Researcher: We have a nanobody and its target, a GNAT acetyltransferase domain-containing protein from Proteiniborus ethanoligenes. How does the starting design sit?

Target: MLIARKAKDAKDNNEMLNILKQNYIDCNIENSSLSYIIEEDNNIIGGCNFYFIKDNAVINFLVIDKNKTGEKIGDGLLRAVLNYCLINGIKNAYFLGNNQYFIKKGFREEREFNKDVFEKTDKKSDTVLVCNIEKFLSKKCCP

Starting nanobody: QVQLQESGGGLVQPGGSLRLSCAASGTIGRLPQIGWYRQAPGKERELVASIVRNGDIDYAESVEGRFTISRDNVKNTLYLQMNSLKPEDTAMYYCRDIPYGSWGQGTQVTVSS

This is the structural model for those sequences.
Amino acid sequence: MLIARKAKDAKDNNEMLNILKQNYIDCNIENSSLSYIIEEDNNIIGGCNFYFIKDNAVINFLVIDKNKTGEKIGDGLLRAVLNYCLINGIKNAYFLGNNQYFIKKGFREEREFNKDVFEKTDKKSDTVLVCNIEKFLSKKCCP
Amino acid sequence: QVQLQESGGGLVQPGGSLRLSCAASGTIGRLPQIGWYRQAPGKERELVASIVRNGDIDYAESVEGRFTISRDNVKNTLYLQMNSLKPEDTAMYYCRDIPYGSWGQGTQVTVSS
């Protein structure tokens, strides 16, 4: 049984950090950021870390345990995070970097600079990916 | 662009209580995440408690069970009720539009016998 939920304690964060390490991702989890985890039968098998800037969210990472198969787990986690963003008044979600998973899911390369997002972030990237959350959640592509 | 002003700090004995207030110049309920930080002398600022717009609340482990964050959207005020205060809670306290809002002057809390 797969359950996506907000991370609630240090145990959740530590398990997310273990999965990051398995995937060779060098990211910190800041206390001011927000996280969702995904569990399979009470085992944490993935996580997504993000934060808000005005009506935008910035995704720091989305990771799944390398020993788990299929995009269905990652898709479920992403939809849960975007729904959480939506109910909190967030309109767009960003990922700073060239990431094929997000591109495949319908994030598009942002050609116009968003000052609110870029002035506030420490991360620099040649590629910025963006998703309109309402459109993503309401207009998912057909199988 | 929402300006936040802290108040309610003071000197209190261990075991005492204080309520901090954070008055907002705009609609506080529209901020996606707002909360309280504190900075003790010689230490980095740390997040103490936060409220997400949908009402989700997070506390630092060191204050959970003793501090209560609340938000009054009619009065545009964020509160931090601090009970069972300890000397370790001595710090300058700040409210903030998380994570990139400007820092205010803060309000000093001192717990000493």

Modeller: All the structures and binding effects here are predictions, and none has been measured. Numbering runs sequentially along each chain, without an antibody scheme.

In CDR1, Pro32 and Gln33 rest against the target's Phe52 and Leu34. In CDR2, Val52, Arg53 and Asn54 gather around the target's helical Asn88, while Asp56 hydrogen-bonds to its Tyr84 and Asp58 forms a salt bridge with its Lys6. Framework Leu47 meets the target's Asn31 and Ser32. In CDR3, Ile98 also touches that serine, and Tyr100 lies against the target's Tyr51, Ile53 and Lys120. This design is our baseline, and any variant that improves on the baseline replaces it.

Researcher: What does Y100F do in CDR3?

Modeller: Predicted affinity is essentially unchanged, so the baseline stays. Phenylalanine keeps the ring contacts with the target's Tyr51, Ile53 and Lys120 but loses the hydrogen bond to the Lys120 backbone. That bond appears to contribute little.

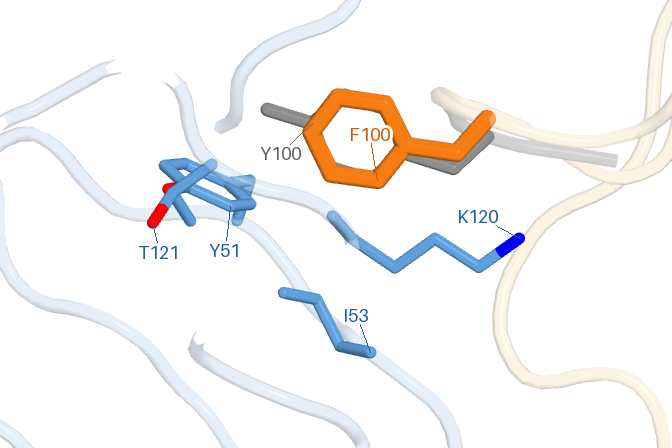
Y100F beside the target's Tyr51, Ile53 and Lys120, with the old side chain gray, the new one orange and target residues blue. These views use one predicted model apiece and draw its polar contacts as dashes; the text goes by what most predictions agree on, which may be fewer bonds.

Researcher: And D56F, in CDR2?

Modeller: Predicted affinity is far lower, and the variant has no reliable placement on the target. Asp56 lies against the target's Lys6 and hydrogen-bonds to its Tyr84. A phenyl ring offers neither charge nor a hydrogen-bonding group, which probably suits this polar spot poorly.

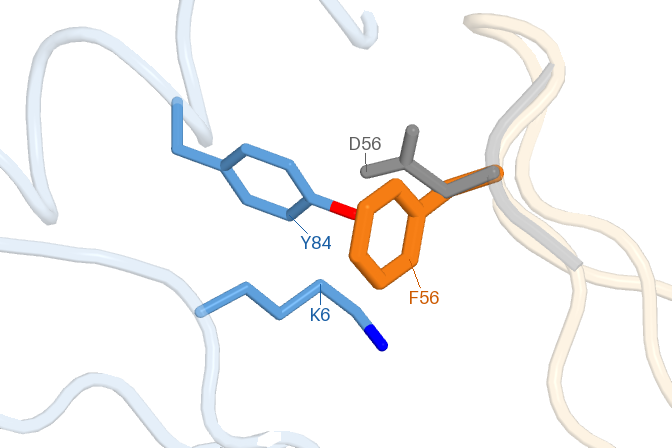
D56F overlaid on the earlier pose, near the target's Lys6 and Tyr84.

Researcher: How about I98V in CDR3?

Modeller: This variant has higher predicted affinity and becomes the baseline. Isoleucine presses against the target's Ser32, whereas valine, one carbon smaller, only grazes Ser32 and Phe52. The binder's Leu47 also loses its packing against the target's Asn31. These lighter contacts don't explain the gain.

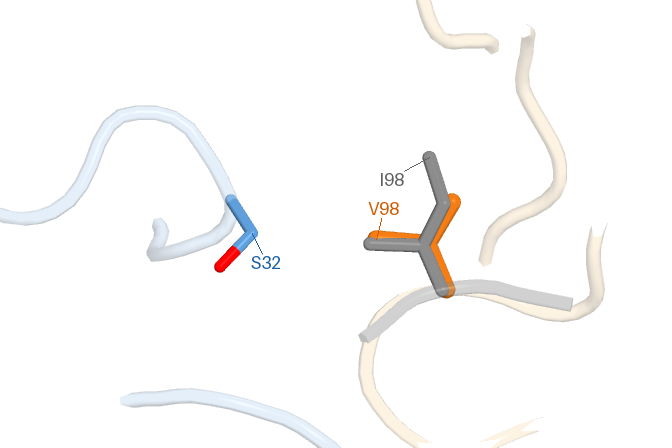
I98V beside the target's Ser32.

Researcher: With Val98 in place, what happens with P32E in CDR1?

Modeller: Predicted affinity falls far lower, with no dependable pose. In the baseline, Pro32 nestles against the target's Phe52 and Ile90. Glutamate would bring a charge to these hydrophobic side chains and remove proline's restraint on the loop, and either could be costly.

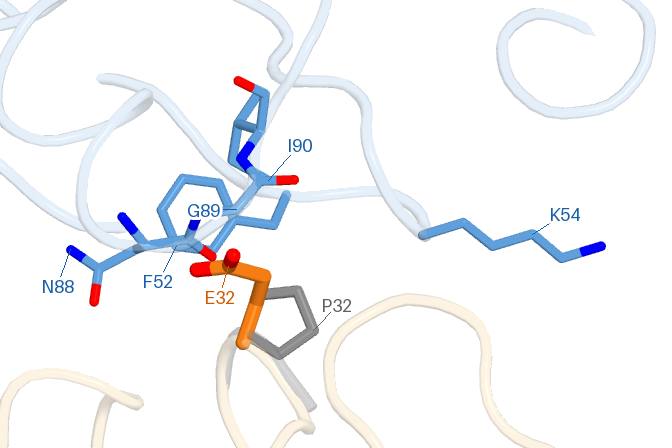
P32E overlaid on the earlier pose, near the target's Phe52 and Ile90.

Researcher: What about V52T in CDR2?

Modeller: The result is much lower predicted affinity and an uncertain binding position. Val52 fits against the target's Leu34, Tyr84 and Asn88. Threonine has nearly the same shape but swaps a methyl for a hydroxyl, so the likely problem is a polar group where nonpolar packing is needed.

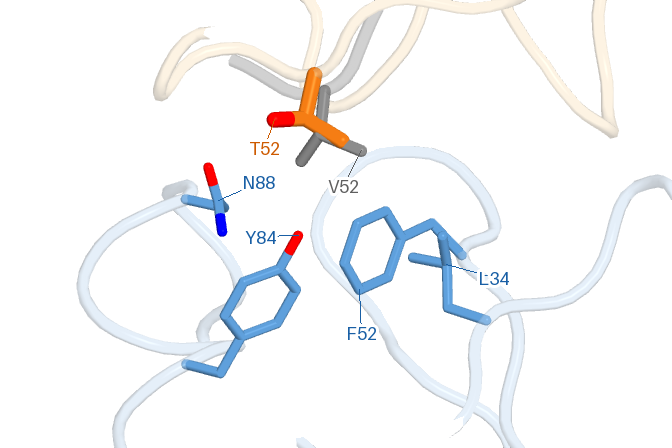
V52T overlaid on the earlier pose, among the target's Leu34, Tyr84 and Asn88.

Researcher: In the same loop, what does N54S do?

Modeller: Predicted affinity is higher, and Ser54 joins Val98 in the baseline. Asn54 touches the target's Asn88 and hydrogen-bonds to it through the backbone. Serine keeps that bond, adds another to Asn88 and reaches the target's Ile87.

Its neighbours adjust too. Arg53 gains a backbone hydrogen bond to the target's Asn88 and contact with Gly89. Asp56 trades packing against the target's Lys6 for a salt bridge, while Val52 loses contact with Tyr84. The smaller side chain may let CDR2 settle more snugly on the helix.

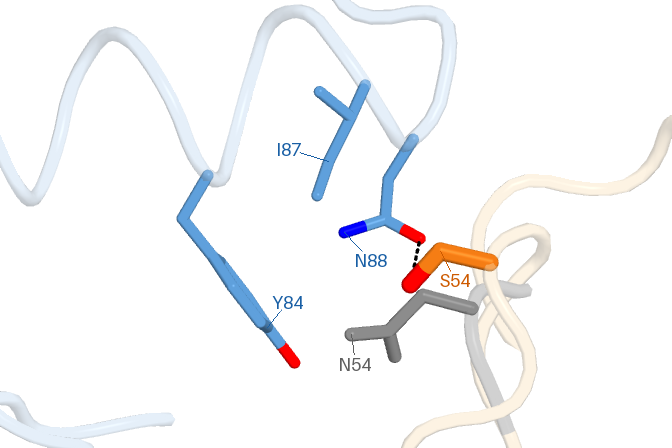
N54S beside the target's Tyr84, Ile87 and Asn88.

Researcher: How does S54R compare?

Modeller: Its predicted affinity is far lower, and no convincing complex emerges. Ser54 sits directly against the target's Ile87 and Asn88. Arginine is long and charged, and probably cannot reproduce that close fit.

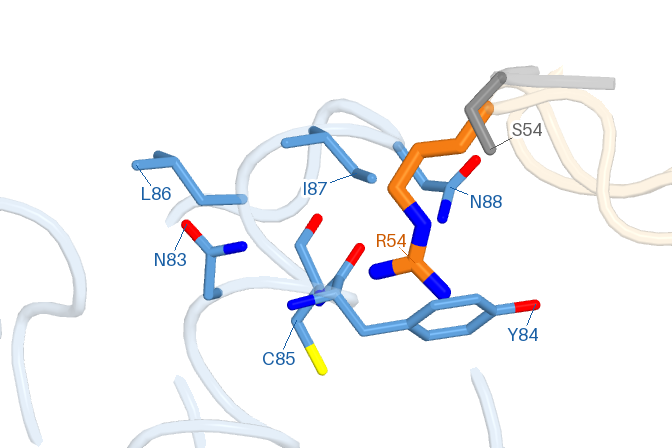
S54R overlaid on the earlier pose, along the target's Asn83 to Asn88.

Researcher: And R53Y, next door?

Modeller: That gives much lower predicted affinity, with the pose left in doubt. Arg53 lies across the target's Asn88 and Gly89, and its backbone hydrogen-bonds to Asn88. Tyrosine has the same backbone atoms, but its rigid ring may not lie along this surface as a flexible chain does.

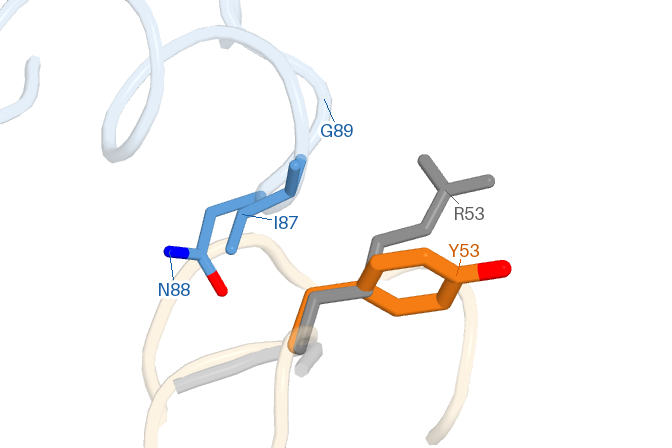
R53Y overlaid on the earlier pose, near the target's Ile87, Asn88 and Gly89.

Researcher: What does S54D give?

Modeller: Far lower predicted affinity, and no trustworthy placement. Aspartate would put a negative charge where serine meets the target's Ile87 and Asn88. Similarly sized asparagine holds a pose here, so charge is a likelier cause than bulk.

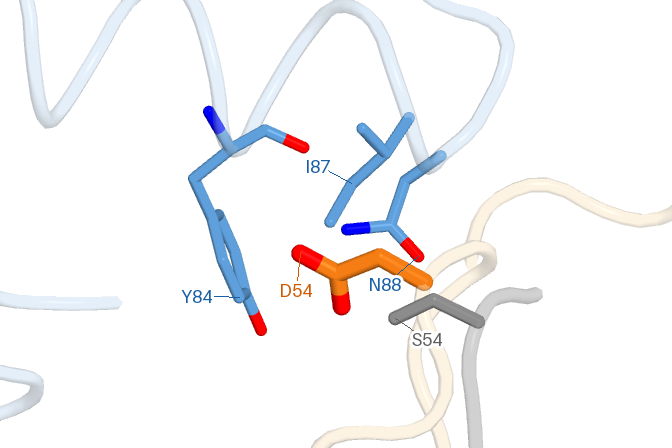
S54D overlaid on the earlier pose, near the target's Tyr84, Ile87 and Asn88.

Researcher: And S54G?

Modeller: Predicted affinity is lower, though the drop is smaller than with arginine or aspartate. Glycine retains the backbone hydrogen bond to the target's Asn88 but loses the second bond and the Ile87 contact. A new contact between the binder's Pro99 and the target's Tyr51 does not compensate. Serine therefore seems to offer more than smallness.

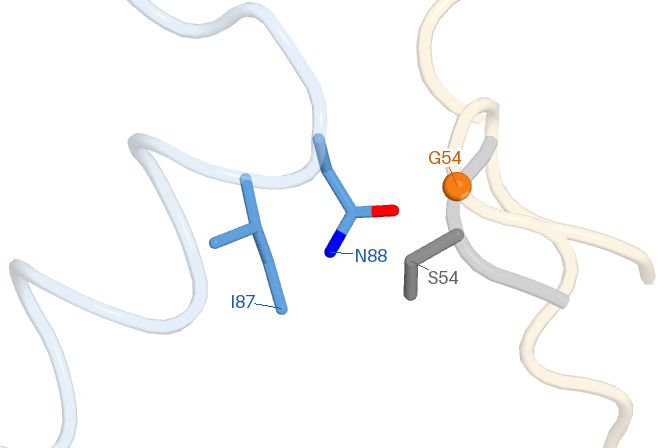
S54G beside the target's Ile87 and Asn88.

Researcher: What happens with D56E?

Modeller: Predicted affinity drops far below the baseline's. Asp56 now forms salt bridges with the target's Lys6 and Lys8, and both touches and hydrogen-bonds to Tyr84. Glutamate keeps the hydrogen bond and lies against Lys6, but loses both salt bridges and the Tyr84 packing. The charge is the same, so the extra methylene probably misplaces it.

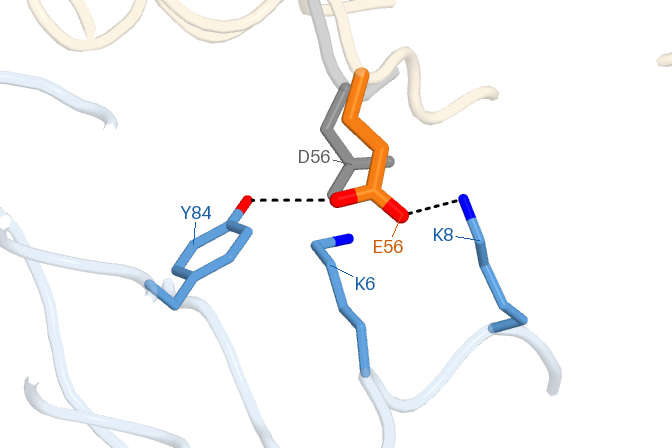
D56E beside the target's Lys6, Lys8 and Tyr84.

Researcher: And D56Y at that position?

Modeller: Here predicted affinity is far lower, and the binding position is unresolved. Tyrosine can hydrogen-bond, but cannot replace aspartate's salt bridges to the target's lysines. Together with phenylalanine and glutamate, this suggests that the site needs both negative charge and short reach.

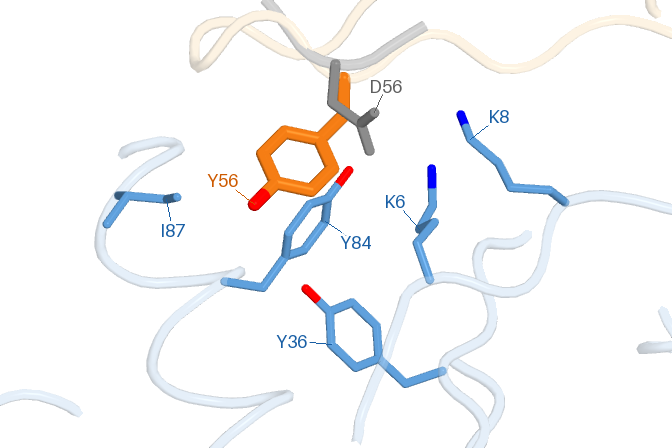
D56Y overlaid on the earlier pose, near the target's Lys6, Lys8 and Tyr84.

Researcher: How does R53T fare?

Modeller: The substitution leaves predicted affinity much lower, without a credible pose. Threonine is short and branched, and may be unable to cover the target's Asn88 and Gly89 as arginine does. Excess bulk cannot be the only difficulty at this position.

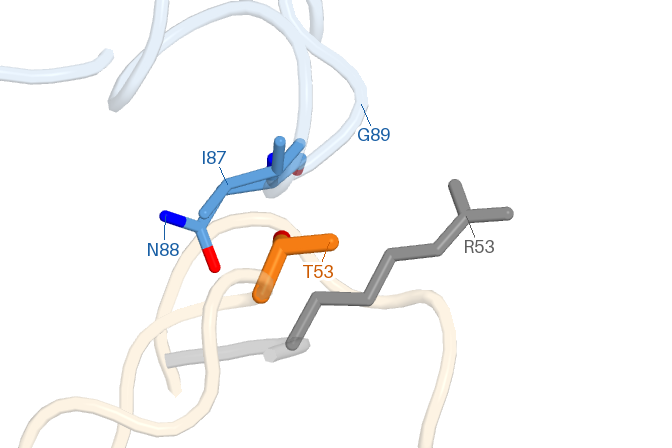
R53T overlaid on the earlier pose, near the target's Ile87, Asn88 and Gly89.

Researcher: Back in CDR1, what about Q33G?

Modeller: Predicted affinity is far lower, and the variant cannot be placed with confidence. Gln33 only brushes the target's Ser32, Leu34 and Phe52 in the baseline, so its contacts hardly account for the loss. Glycine might loosen the backbone beside the binder's Pro32.

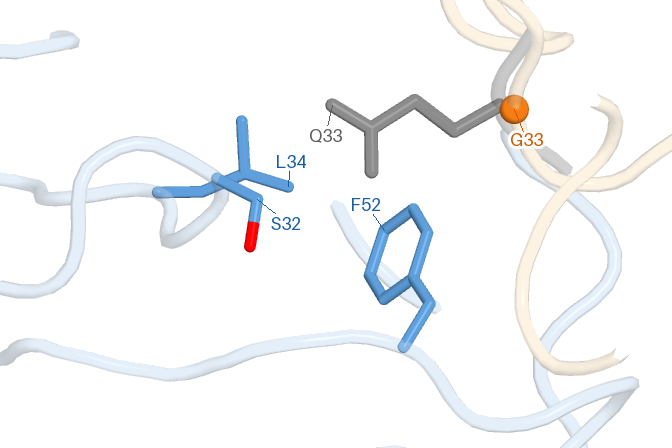
Q33G overlaid on the earlier pose, near the target's Ser32, Leu34 and Phe52.

Researcher: What does R53W do?

Modeller: It also has far lower predicted affinity and no settled pose. Tryptophan puts a broad, rigid ring system where arginine lies over the target's Asn88 and Gly89. Like tyrosine and threonine, it lacks arginine's flexible reach and positive charge. These variants cannot separate the two, although Arg53 shows no salt bridge to the target.

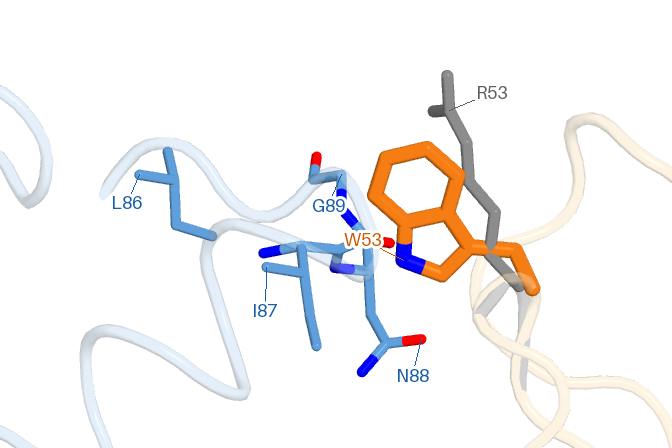
R53W overlaid on the earlier pose, along the target's Leu86 to Gly89.

Researcher: And P32W in CDR1?

Modeller: Much lower predicted affinity follows, with no reliable binding position. Tryptophan is hydrophobic, like the target's Phe52 and Ile90, but far larger than proline. Since glutamate fares poorly too, proline's compact shape or its hold on the backbone probably matters.

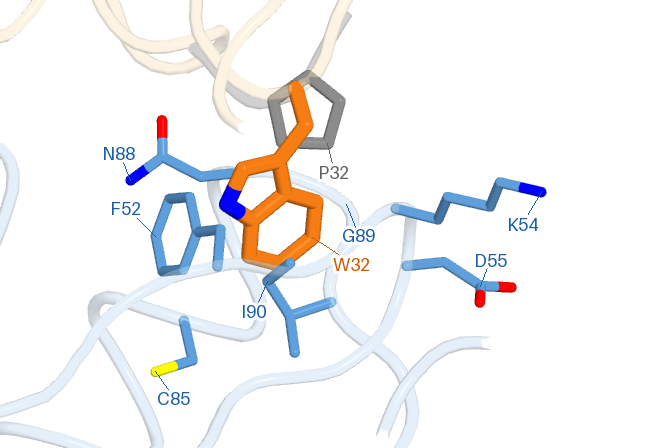
P32W overlaid on the earlier pose, near the target's Phe52, Lys54 and Ile90.

Researcher: What about Y100R in CDR3?

Modeller: Predicted affinity is higher, making this the baseline, with Val98 and Ser54 retained. Tyrosine rests on the target's Ile53 and Lys120. Arginine instead lies along Lys54 and forms a salt bridge with Asp55, both in a target loop.

The binder's Pro99 also gains packing and a backbone-to-backbone hydrogen bond with that Lys54, while Leu47 loses a backbone hydrogen bond to the target's Asn31. The charge pair and the new backbone bond plausibly anchor CDR3 better than the ring does.

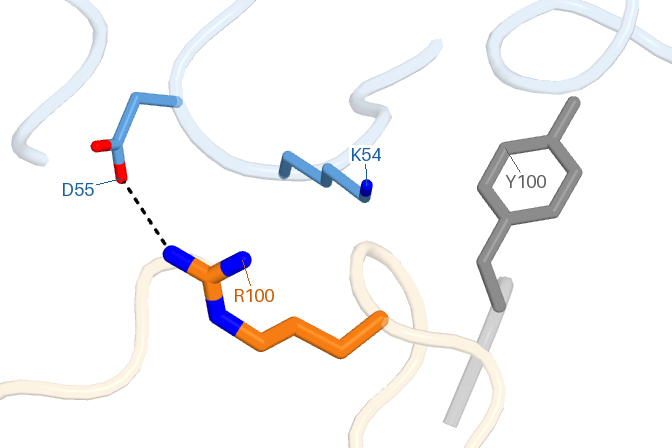
Y100R beside the target's Lys54 and Asp55, with the old binder overlaid on the new pose.

Researcher: How does V52T behave on this baseline?

Modeller: Predicted affinity is again far lower, and the pose is uncertain. Val52 now packs only against the target's Asn88, yet threonine is still a poor substitute. The hydroxyl may be hard to accommodate at the interface or may disturb CDR2 itself; the remaining contact doesn't tell us which.

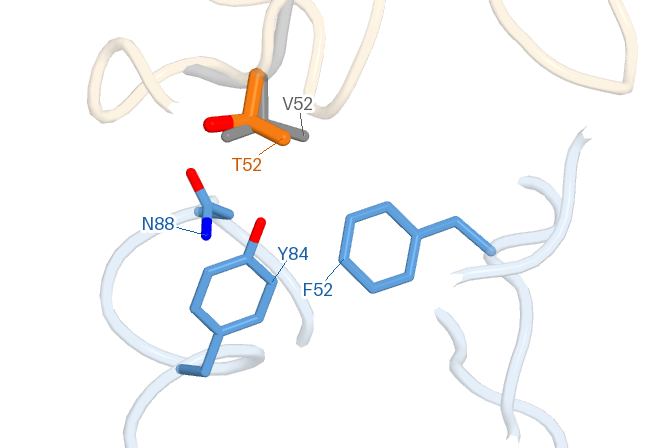
V52T overlaid on the earlier pose, near the target's Phe52, Tyr84 and Asn88.

Researcher: Which design comes out best overall?

Modeller: The one combining I98V, N54S and Y100R. Its predicted affinity is far higher than the starting design's, and its interface is modelled with confidence.

Final nanobody: QVQLQESGGGLVQPGGSLRLSCAASGTIGRLPQIGWYRQAPGKERELVASIVRSGDIDYAESVEGRFTISRDNVKNTLYLQMNSLKPEDTAMYYCRDVPRGSWGQGTQVTVSS

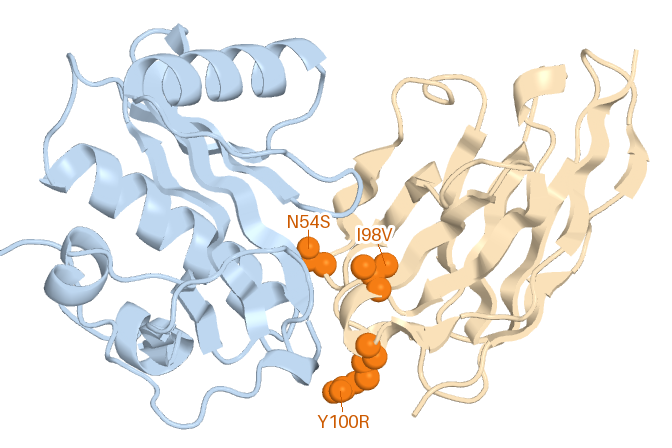
The final complex, with the target pale blue, the binder pale orange and the side chains of I98V, N54S and Y100R as orange spheres.

Researcher: What does this target want from a binder?

Modeller: The predictions favor a close CDR2 fit around the target's Ile87 and Asn88, using nonpolar Val52, long and flexible Arg53, and small, neutral, hydrogen-bonding Ser54. The binder's Asp56 supplies a short acidic side chain for the target's Lys6 and Tyr84, with Asp58 also pairing with Lys6.

In CDR1, they favor compact Pro32 against the target's Phe52 and Ile90, and glutamine over glycine at position 33. In CDR3, Pro99 bonds to the backbone of the target's Lys54, and positively charged Arg100 pairs with its Asp55. Valine is preferred to isoleucine at binder position 98, for unclear reasons.

On the binder, the predictions argue against aromatic rings at positions 32, 53 and 56, glutamate at 32 or 56, threonine at 52 or 53, and either charge or glycine at 54.